The binder covers a surface of strands, loops and a short helical stretch on an organic solvent tolerance-like N-terminal domain-containing protein from Acidihalobacter aeolianus. Every structure and effect on binding described here is computed rather than measured.

Target: MQQNSLTIVGERLTVVAPPNAPVERLSMEGTPARFSDVTPKGRKVDGHAAHMRYLPASQQVHLDGAAELTEGANTFSSAHIVYDTKTGVVTAGTPGTRVEATLVPGKQTAPATGKPAP

Starting nanobody: QVQLQESGGGLVQAGGSLRLSCAASGRTDGIYAMGWFRQAPGKEREFVAAILLRIGPSNYADSVKGRFTISRDNAKNTVYLQMNSLKPEDTAVYYCAAVDSSNSKNEYQYWGQGTQVTVSS

Computed backbone of the complex, before any changes:
Amino acid sequence: MQQNSLTIVGERLTVVAPPNAPVERLSMEGTPARFSDVTPKGRKVDGHAAHMRYLPASQQVHLDGAAELTEGANTFSSAHIVYDTKTGVVTAGTPGTRVEATLVPGKQTAPATGKPAP
Amino acid sequence: QVQLQESGGGLVQAGGSLRLSCAASGRTDGIYAMGWFRQAPGKEREFVAAILLRIGPSNYADSVKGRFTISRDNAKNTVYLQMNSLKPEDTAVYYCAAVDSSNSKNEYQYWGQGTQVTVSS
């Protein structure tokens, strides 16, 4: 069971909870909304975007709208970033969109899926 | 395999308080939510409360809102149910349950054996 390290902060929280079941989705909006976590391997992750969604069943945080994420010394910028809270894998971009990444040698964890921008 | 072990049940007078604990063991890395159900004699098992383990929003049955609080200690793989202002109708066997990420339907796959809570008037 993971440490209680995941936080999401912002201006407006929406919680979707079916009757008699665990919370199904959290949505956070802000200017920007921010999250932080520590990966299973102990690396710090911070991110911000206009919108964030936590999806418990898939154990993912989705960052949308001028999304930026820092994992260790690596940074990623994209319209859309997915962070897997179970594995620490970061996926950035969608086909046909730009991804901007700054990678520091020896500190990389997950590849971006979009096209990196110089 | 996940095993759930409840503890903390007992006899308490109406208006009293009790704290239940549920410890999870085994392959718990896929568990993203845990909760409590209860079953009184002759009744169907009913939902009491549930909590997400990574970030803490909780859901409660209407009958316990304001009186019961679910919480977690992820370092100990344990969830708690703090039950305040207990009423005789809270008398039941309380079961811990857990939801695995391999099941996208928010269904409880693992269950404890239960702990008895008896509230006397």
């Amino acid at each position: 069971m993971q440490q209680n390290s995941l936080t999401i902060v912002g201006e407006r929280l929406t919680v979707v909870a079916p009757p008699n079941a665990p919370v199904e989705r959290l949505s956070m909006e802000g200017t920007p909304a921010r999250f932080s976590d520590v990966t299973p391997k102990g690396r710090k992750v911070d991110g911000h975007a206009a919108h964030m969604r936590y999806l418990p069943a898939s154990q993912q945080v989705h960052l949308d709208g001028a999304a930026e994420l820092t994992e260790g010394a690596n940074t990623f910028s994209s319209a859309h970033i997915v962070y897997d809270t179970k594995t620490g894998v970061v996926t950035a971009g969608t086909p046909g969109t730009r991804v901007e990444a700054t990678l520091v040698p020896g500190k990389q964890t997950a590849p971006a899926t979009g096209k990196p921008a110089p | 395999q996940v095993q759930l072990q409840e503890s903390g049940g007992g006899l308490v007078q109406a208006g009293g308080s009790l704290r239940l604990s549920c410890a999870a063991s085994g392959r718990t890395d896929g568990i993203y939510a845990m909760g409590w159900f209860r079953q009184a004699p002759g009744k169907e098992r009913e939902f009491v409360a549930a909590i997400l383990l990574r970030i803490g929003p909780s859901n409660y049955a209407d009958s316990v809102k304001g009186r019961f609080t679910i919480s977690r200690d992820n370092a100990k793989n344990t969830v708690y149910l703090q039950m305040n202002s207990l009423k005789p109708e809270d008398t039941a066997v309380y079961y811990c349950a857990a939801v695995d990420s391999s099941n996208s339907k928010n269904e409880y796959q693992y269950w404890g054996q239960g702990t008895q809570v008896t509230v006397s008037s």

Numbering is sequential along each chain, and residues are the nanobody's unless marked as the target's. Each variant is made from and compared with the baseline, the best design so far.

## Position 33

Q: What does A33E do in CDR1?

A: Predicted affinity is higher. Like alanine, glutamate rests against target P22, but it also hydrogen-bonds to the backbone of target V23. That anchor plausibly outweighs the contacts lost at F47, A50 and N59. A33E enters the baseline.

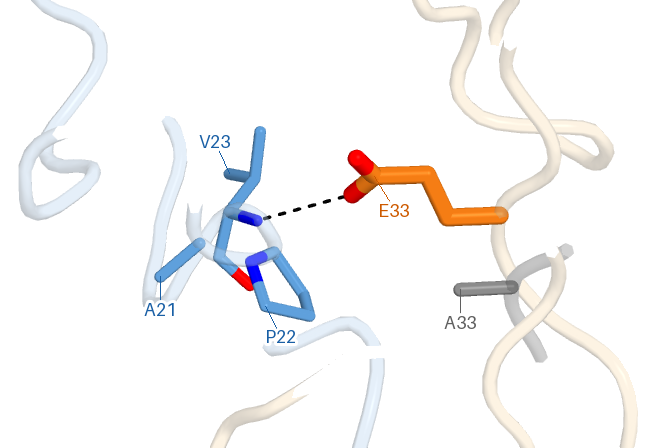
A33E beside target A21, P22 and V23, with the old side chain gray, the new one orange and target residues blue. Dashes in these pictures mark polar contacts in a single prediction; some don't hold up in repeat predictions, and the text doesn't count them.

## Positions 54 and 56

Q: How do R54K and G56S fare in CDR2?

A: They are predicted to destabilize the complex greatly, and no reliable binding geometry emerges. R54 had a salt bridge to target D37 and a hydrogen bond to the target T85 backbone, while G56 had no lasting contact. Lysine keeps the charge but may not replace arginine's branched bonding group.

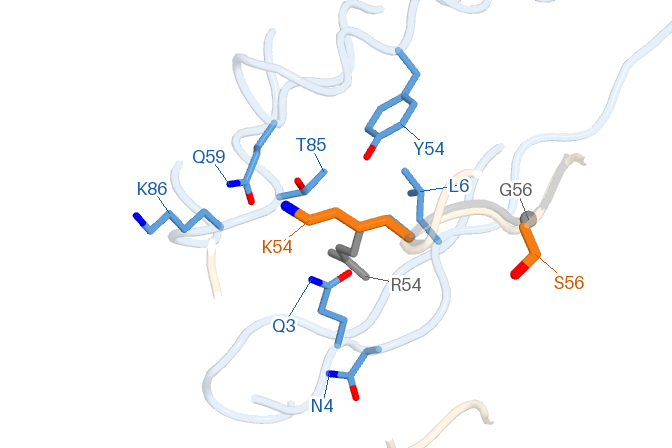
R54K and G56S overlaid on the baseline pose, near target N4, L6 and T85.

## Positions 32, 57 and 108

Q: What follows from Y32F, P57H and Y108V?

A: Predicted affinity is lower. F32 keeps tyrosine's contacts with target P56 and A57, and H57 meets target L26 more fully than proline did. In CDR3, however, V108 loses hold of target A21 and P22, the likeliest cost.

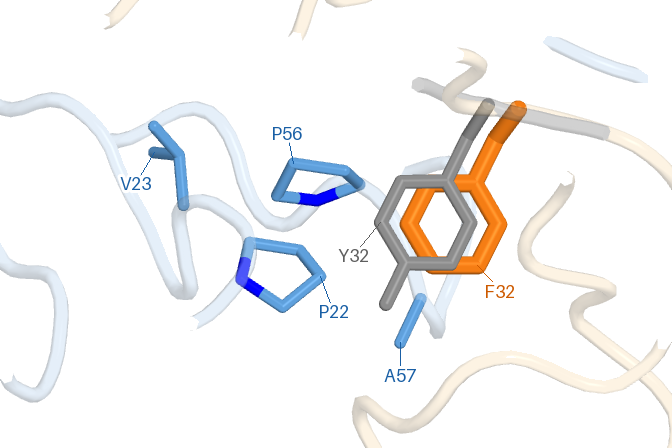
Y32F with target P22, V23, P56 and A57.

## Positions 32, 33 and 109

Q: What about Y32F, E33A and Q109H?

A: This set is predicted to be strongly deleterious, and its placement is uncertain. Alanine cannot make E33's bond to target V23. Y32 lay against target P56 and A57, and Q109 had no stable contact. The starting design also had A33, so that reversal may be only part of the explanation.

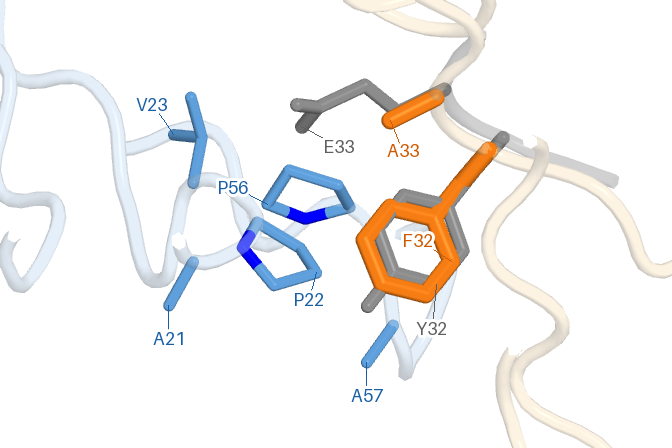
Y32F and E33A overlaid on the baseline pose, near target P22, V23 and P56.

## Positions 32, 56 and 57

Q: How do Y32V, G56S and P57I compare?

A: Together they are expected to enhance affinity. The smaller V32 keeps target P56 and trades target A57 for Q59. S56 adds a hydrogen bond to target N4, and I57 sets a hydrophobic side chain against target L26, which proline only grazed. All three are carried forward, with credit unresolved. G56S is tolerated here, casting suspicion on R54K in the earlier pair.

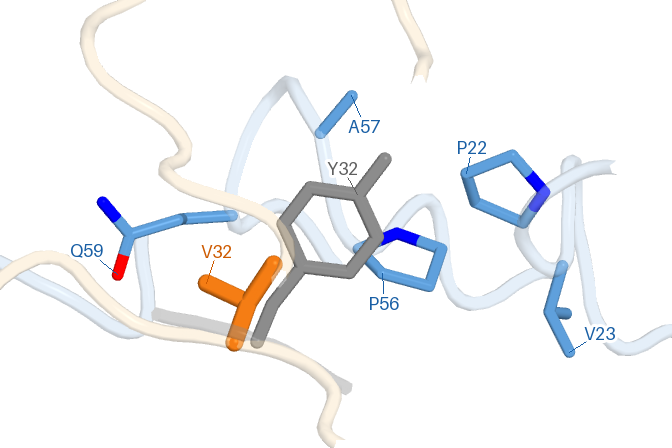
Y32V with target P56, A57 and Q59.

## Position 108

Q: What is the effect of Y108P?

A: It is predicted to destabilize the complex. Tyrosine covers target A21 and P22, and proline holds neither. New hydrogen bonds from R54 and N106 apparently do not compensate.

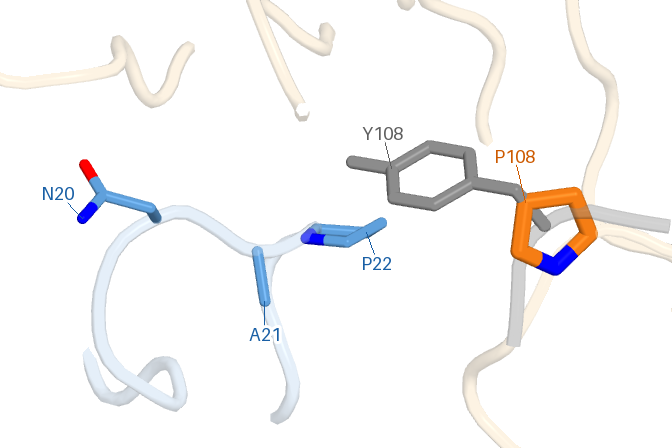
Y108P with target N20, A21 and P22.

## Positions 52, 54 and 107

Q: What happens with L52I, R54H and E107A?

A: They are expected to reduce affinity. I52 keeps leucine's contacts with target V23, L26, Y54 and P56, and position 107 still only brushes target P22. H54 replaces the salt bridge to target D37 with a hydrogen bond and loses the bond to target T85. The shorter, mostly neutral histidine is the probable cause.

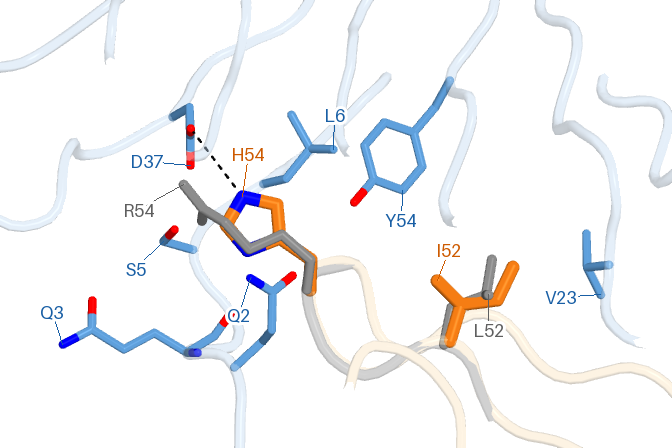
R54H and L52I with target L6, V23, D37 and Y54.

## Positions 52, 101 and 108

Q: How do L52N, S101Q and Y108S perform?

A: Predicted affinity is much lower, with no dependable model of the complex. Polar asparagine seems ill-suited to L52's hydrophobic patch, and serine lacks the ring that covered target A21 and P22. Glutamine may also disturb S101's hydrogen bond to target Q59.

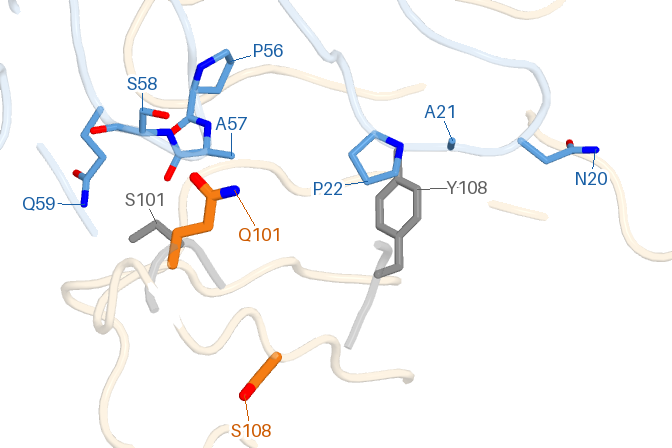
S101Q and Y108S overlaid on the baseline pose, near target A21, P22 and Q59.

## Position 108

Q: What does Y108G do?

A: It is predicted to be strongly deleterious. With no side chain, position 108 loses target A21 and P22. Framework residues F37 and F47 move onto target P22 but give up bonds or packing at target N20, apparently a poor exchange.

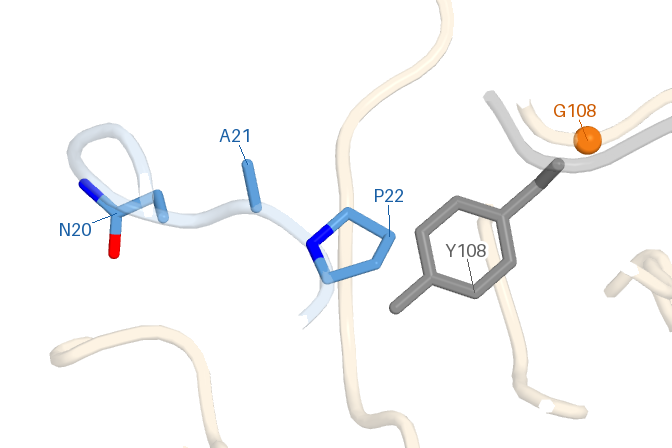
Y108G with target N20, A21 and P22.

## Positions 56, 57 and 108

Q: What comes of S56W, I57L and Y108F?

A: The trio is expected to reduce affinity sharply. W56 leans on target N4 without serine's hydrogen bond, and L57 contacts target V15 instead of L26. F108 retains target A21 and P22, so the CDR2 mutations look more responsible.

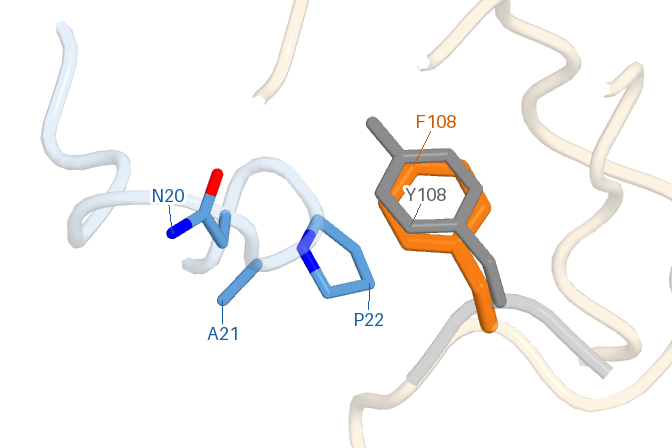
Y108F with target N20, A21 and P22.

## Positions 31 and 107

Q: How do I31T and E107R affect binding?

A: They are predicted to be neutral. Before and after, position 31 only skims target Q2 and position 107 target P22, which may explain why even a charge reversal matters little. The baseline stays.

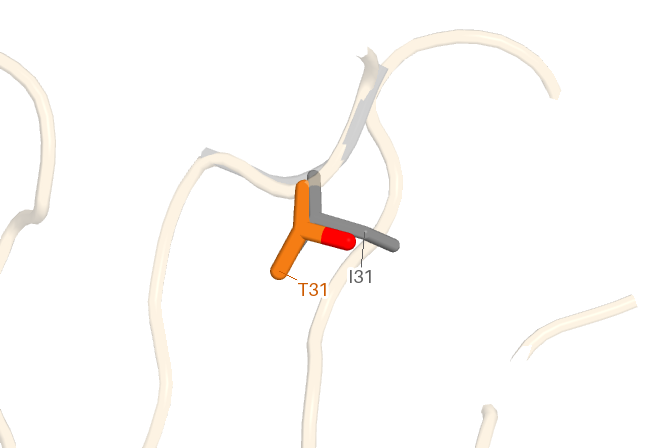
I31T, with no target residue near enough to be drawn.

## Positions 30 and 109

Q: What do G30D and Q109H do?

A: The pair is predicted to stabilize the complex. Where glycine had no lasting contact, D30 in CDR1 forms a salt bridge with target K86 and a hydrogen bond with target Q59. Position 109 still does not engage the target, so aspartate is the likelier contributor, though it is not tested alone. Both join the baseline.

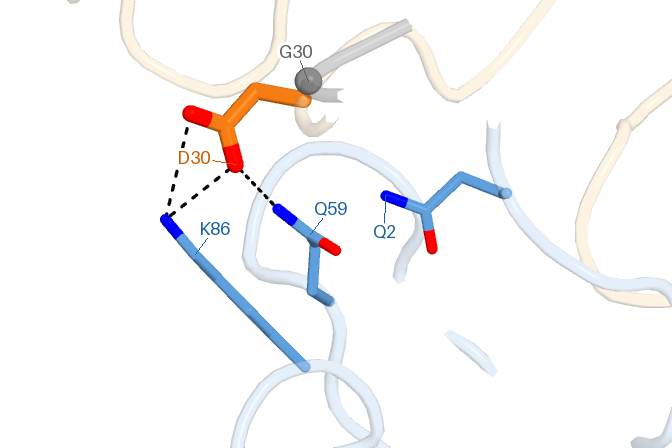
G30D with target Q2, Q59 and K86.

## Positions 52 and 54

Q: What results from L52F and R54S?

A: Predicted affinity is far lower, and the binder has no clear placement. Serine cannot span R54's network, which includes target Q3, S5, D37 and T85. Phenylalanine may also crowd leucine's site among target V23, L26, Y54 and P56.

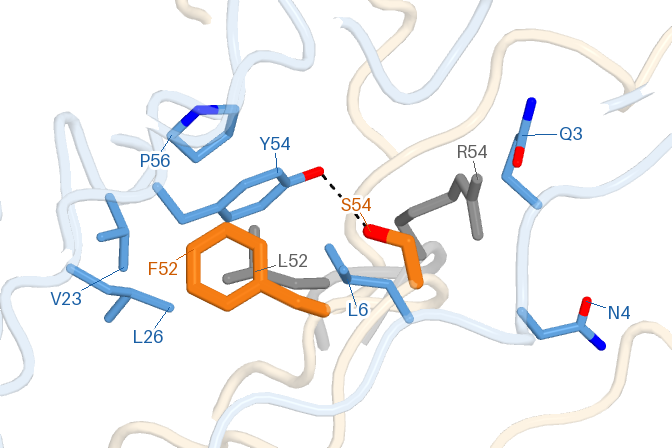
R54S and L52F with target L6, V23, L26 and Y54.

## Positions 28 and 53

Q: How do T28Y and L53Y fare?

A: They are predicted to be deleterious. Both tyrosines touch target M1, as L53 did, but T28's hydrogen bond to its backbone disappears. Bonds from D29 and R72 to target Q2 and from D30 to target Q59 also go, suggesting that the added bulk disturbs nearby polar contacts.

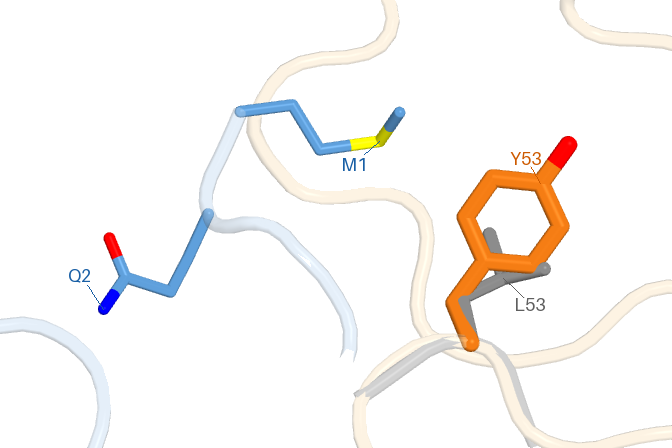
L53Y with target M1 and Q2.

## Positions 32, 33 and 56

Q: What happens with V32Y, E33A and S56G?

A: These reversals are predicted to destabilize the complex substantially. Y32 swaps target Q59 for A57, A33 loses the bond to target V23, and G56 loses the bond to target N4. The binder shifts, also breaking hydrogen bonds from T28, D29 and D30. The replaced residues may help hold it in position together.

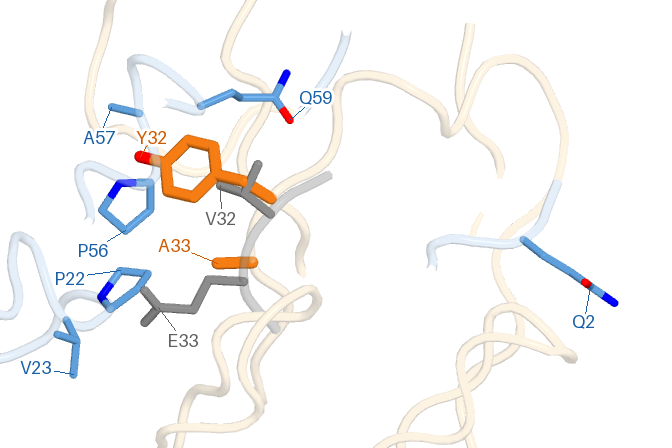
V32Y and E33A with target P22, V23, P56 and Q59.

## Position 108

Q: What does Y108F do alone?

A: Predicted affinity is essentially unchanged, and the baseline stays. Phenylalanine covers target A21 and P22 as tyrosine does, suggesting that the ring matters and the hydroxyl is dispensable. This also points to S56W, I57L or both as the source of their variant's loss.

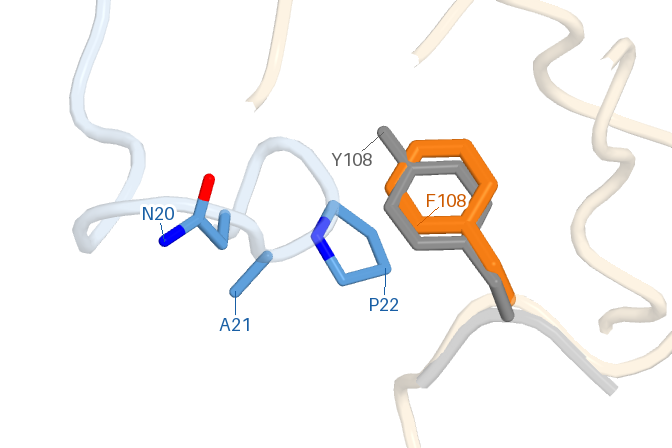
Y108F alone, with target N20, A21 and P22.

## The final design

The best design carries G30D, Y32V, A33E, G56S, P57I and Q109H. Its predicted affinity is far higher than that of the starting nanobody, and its interface is modelled with confidence.

Final nanobody: QVQLQESGGGLVQAGGSLRLSCAASGRTDDIVEMGWFRQAPGKEREFVAAILLRISISNYADSVKGRFTISRDNAKNTVYLQMNSLKPEDTAVYYCAAVDSSNSKNEYHYWGQGTQVTVSS

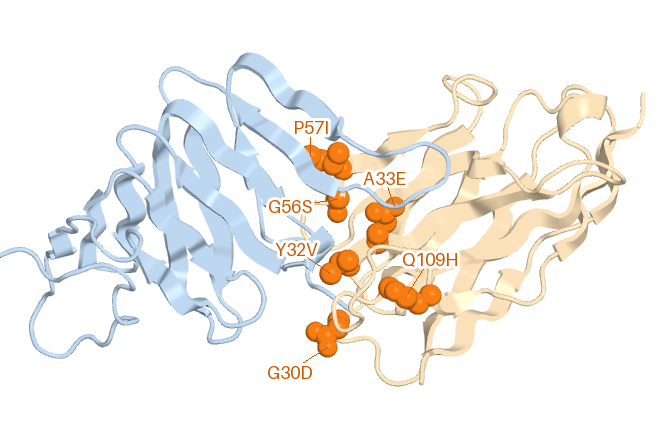
The whole final complex, with the target pale blue, the binder pale orange and side chains that differ from the start as orange spheres.

## What this target wants

The predictions favor an aromatic ring at binder position 108, over target A21 and P22, and glutamate at 33, reaching the target V23 backbone. Single mutations support both.

Evidence elsewhere comes from combined mutations. It favors arginine at 54 for target D37 and the nearby backbone, aspartate at 30 for target K86 and Q59, and serine at 56 for target N4. Compact hydrophobic side chains suit the rest: valine at 32 against target P56, and leucine at 52 and isoleucine at 57 around target L26.

The predictions argue against removing the aromatic ring at 108 or replacing R54. More tentatively, they disfavor a polar or aromatic residue at 52 and bulky rings at 28, 53 and 56. Positions 31 and 107 appear tolerant.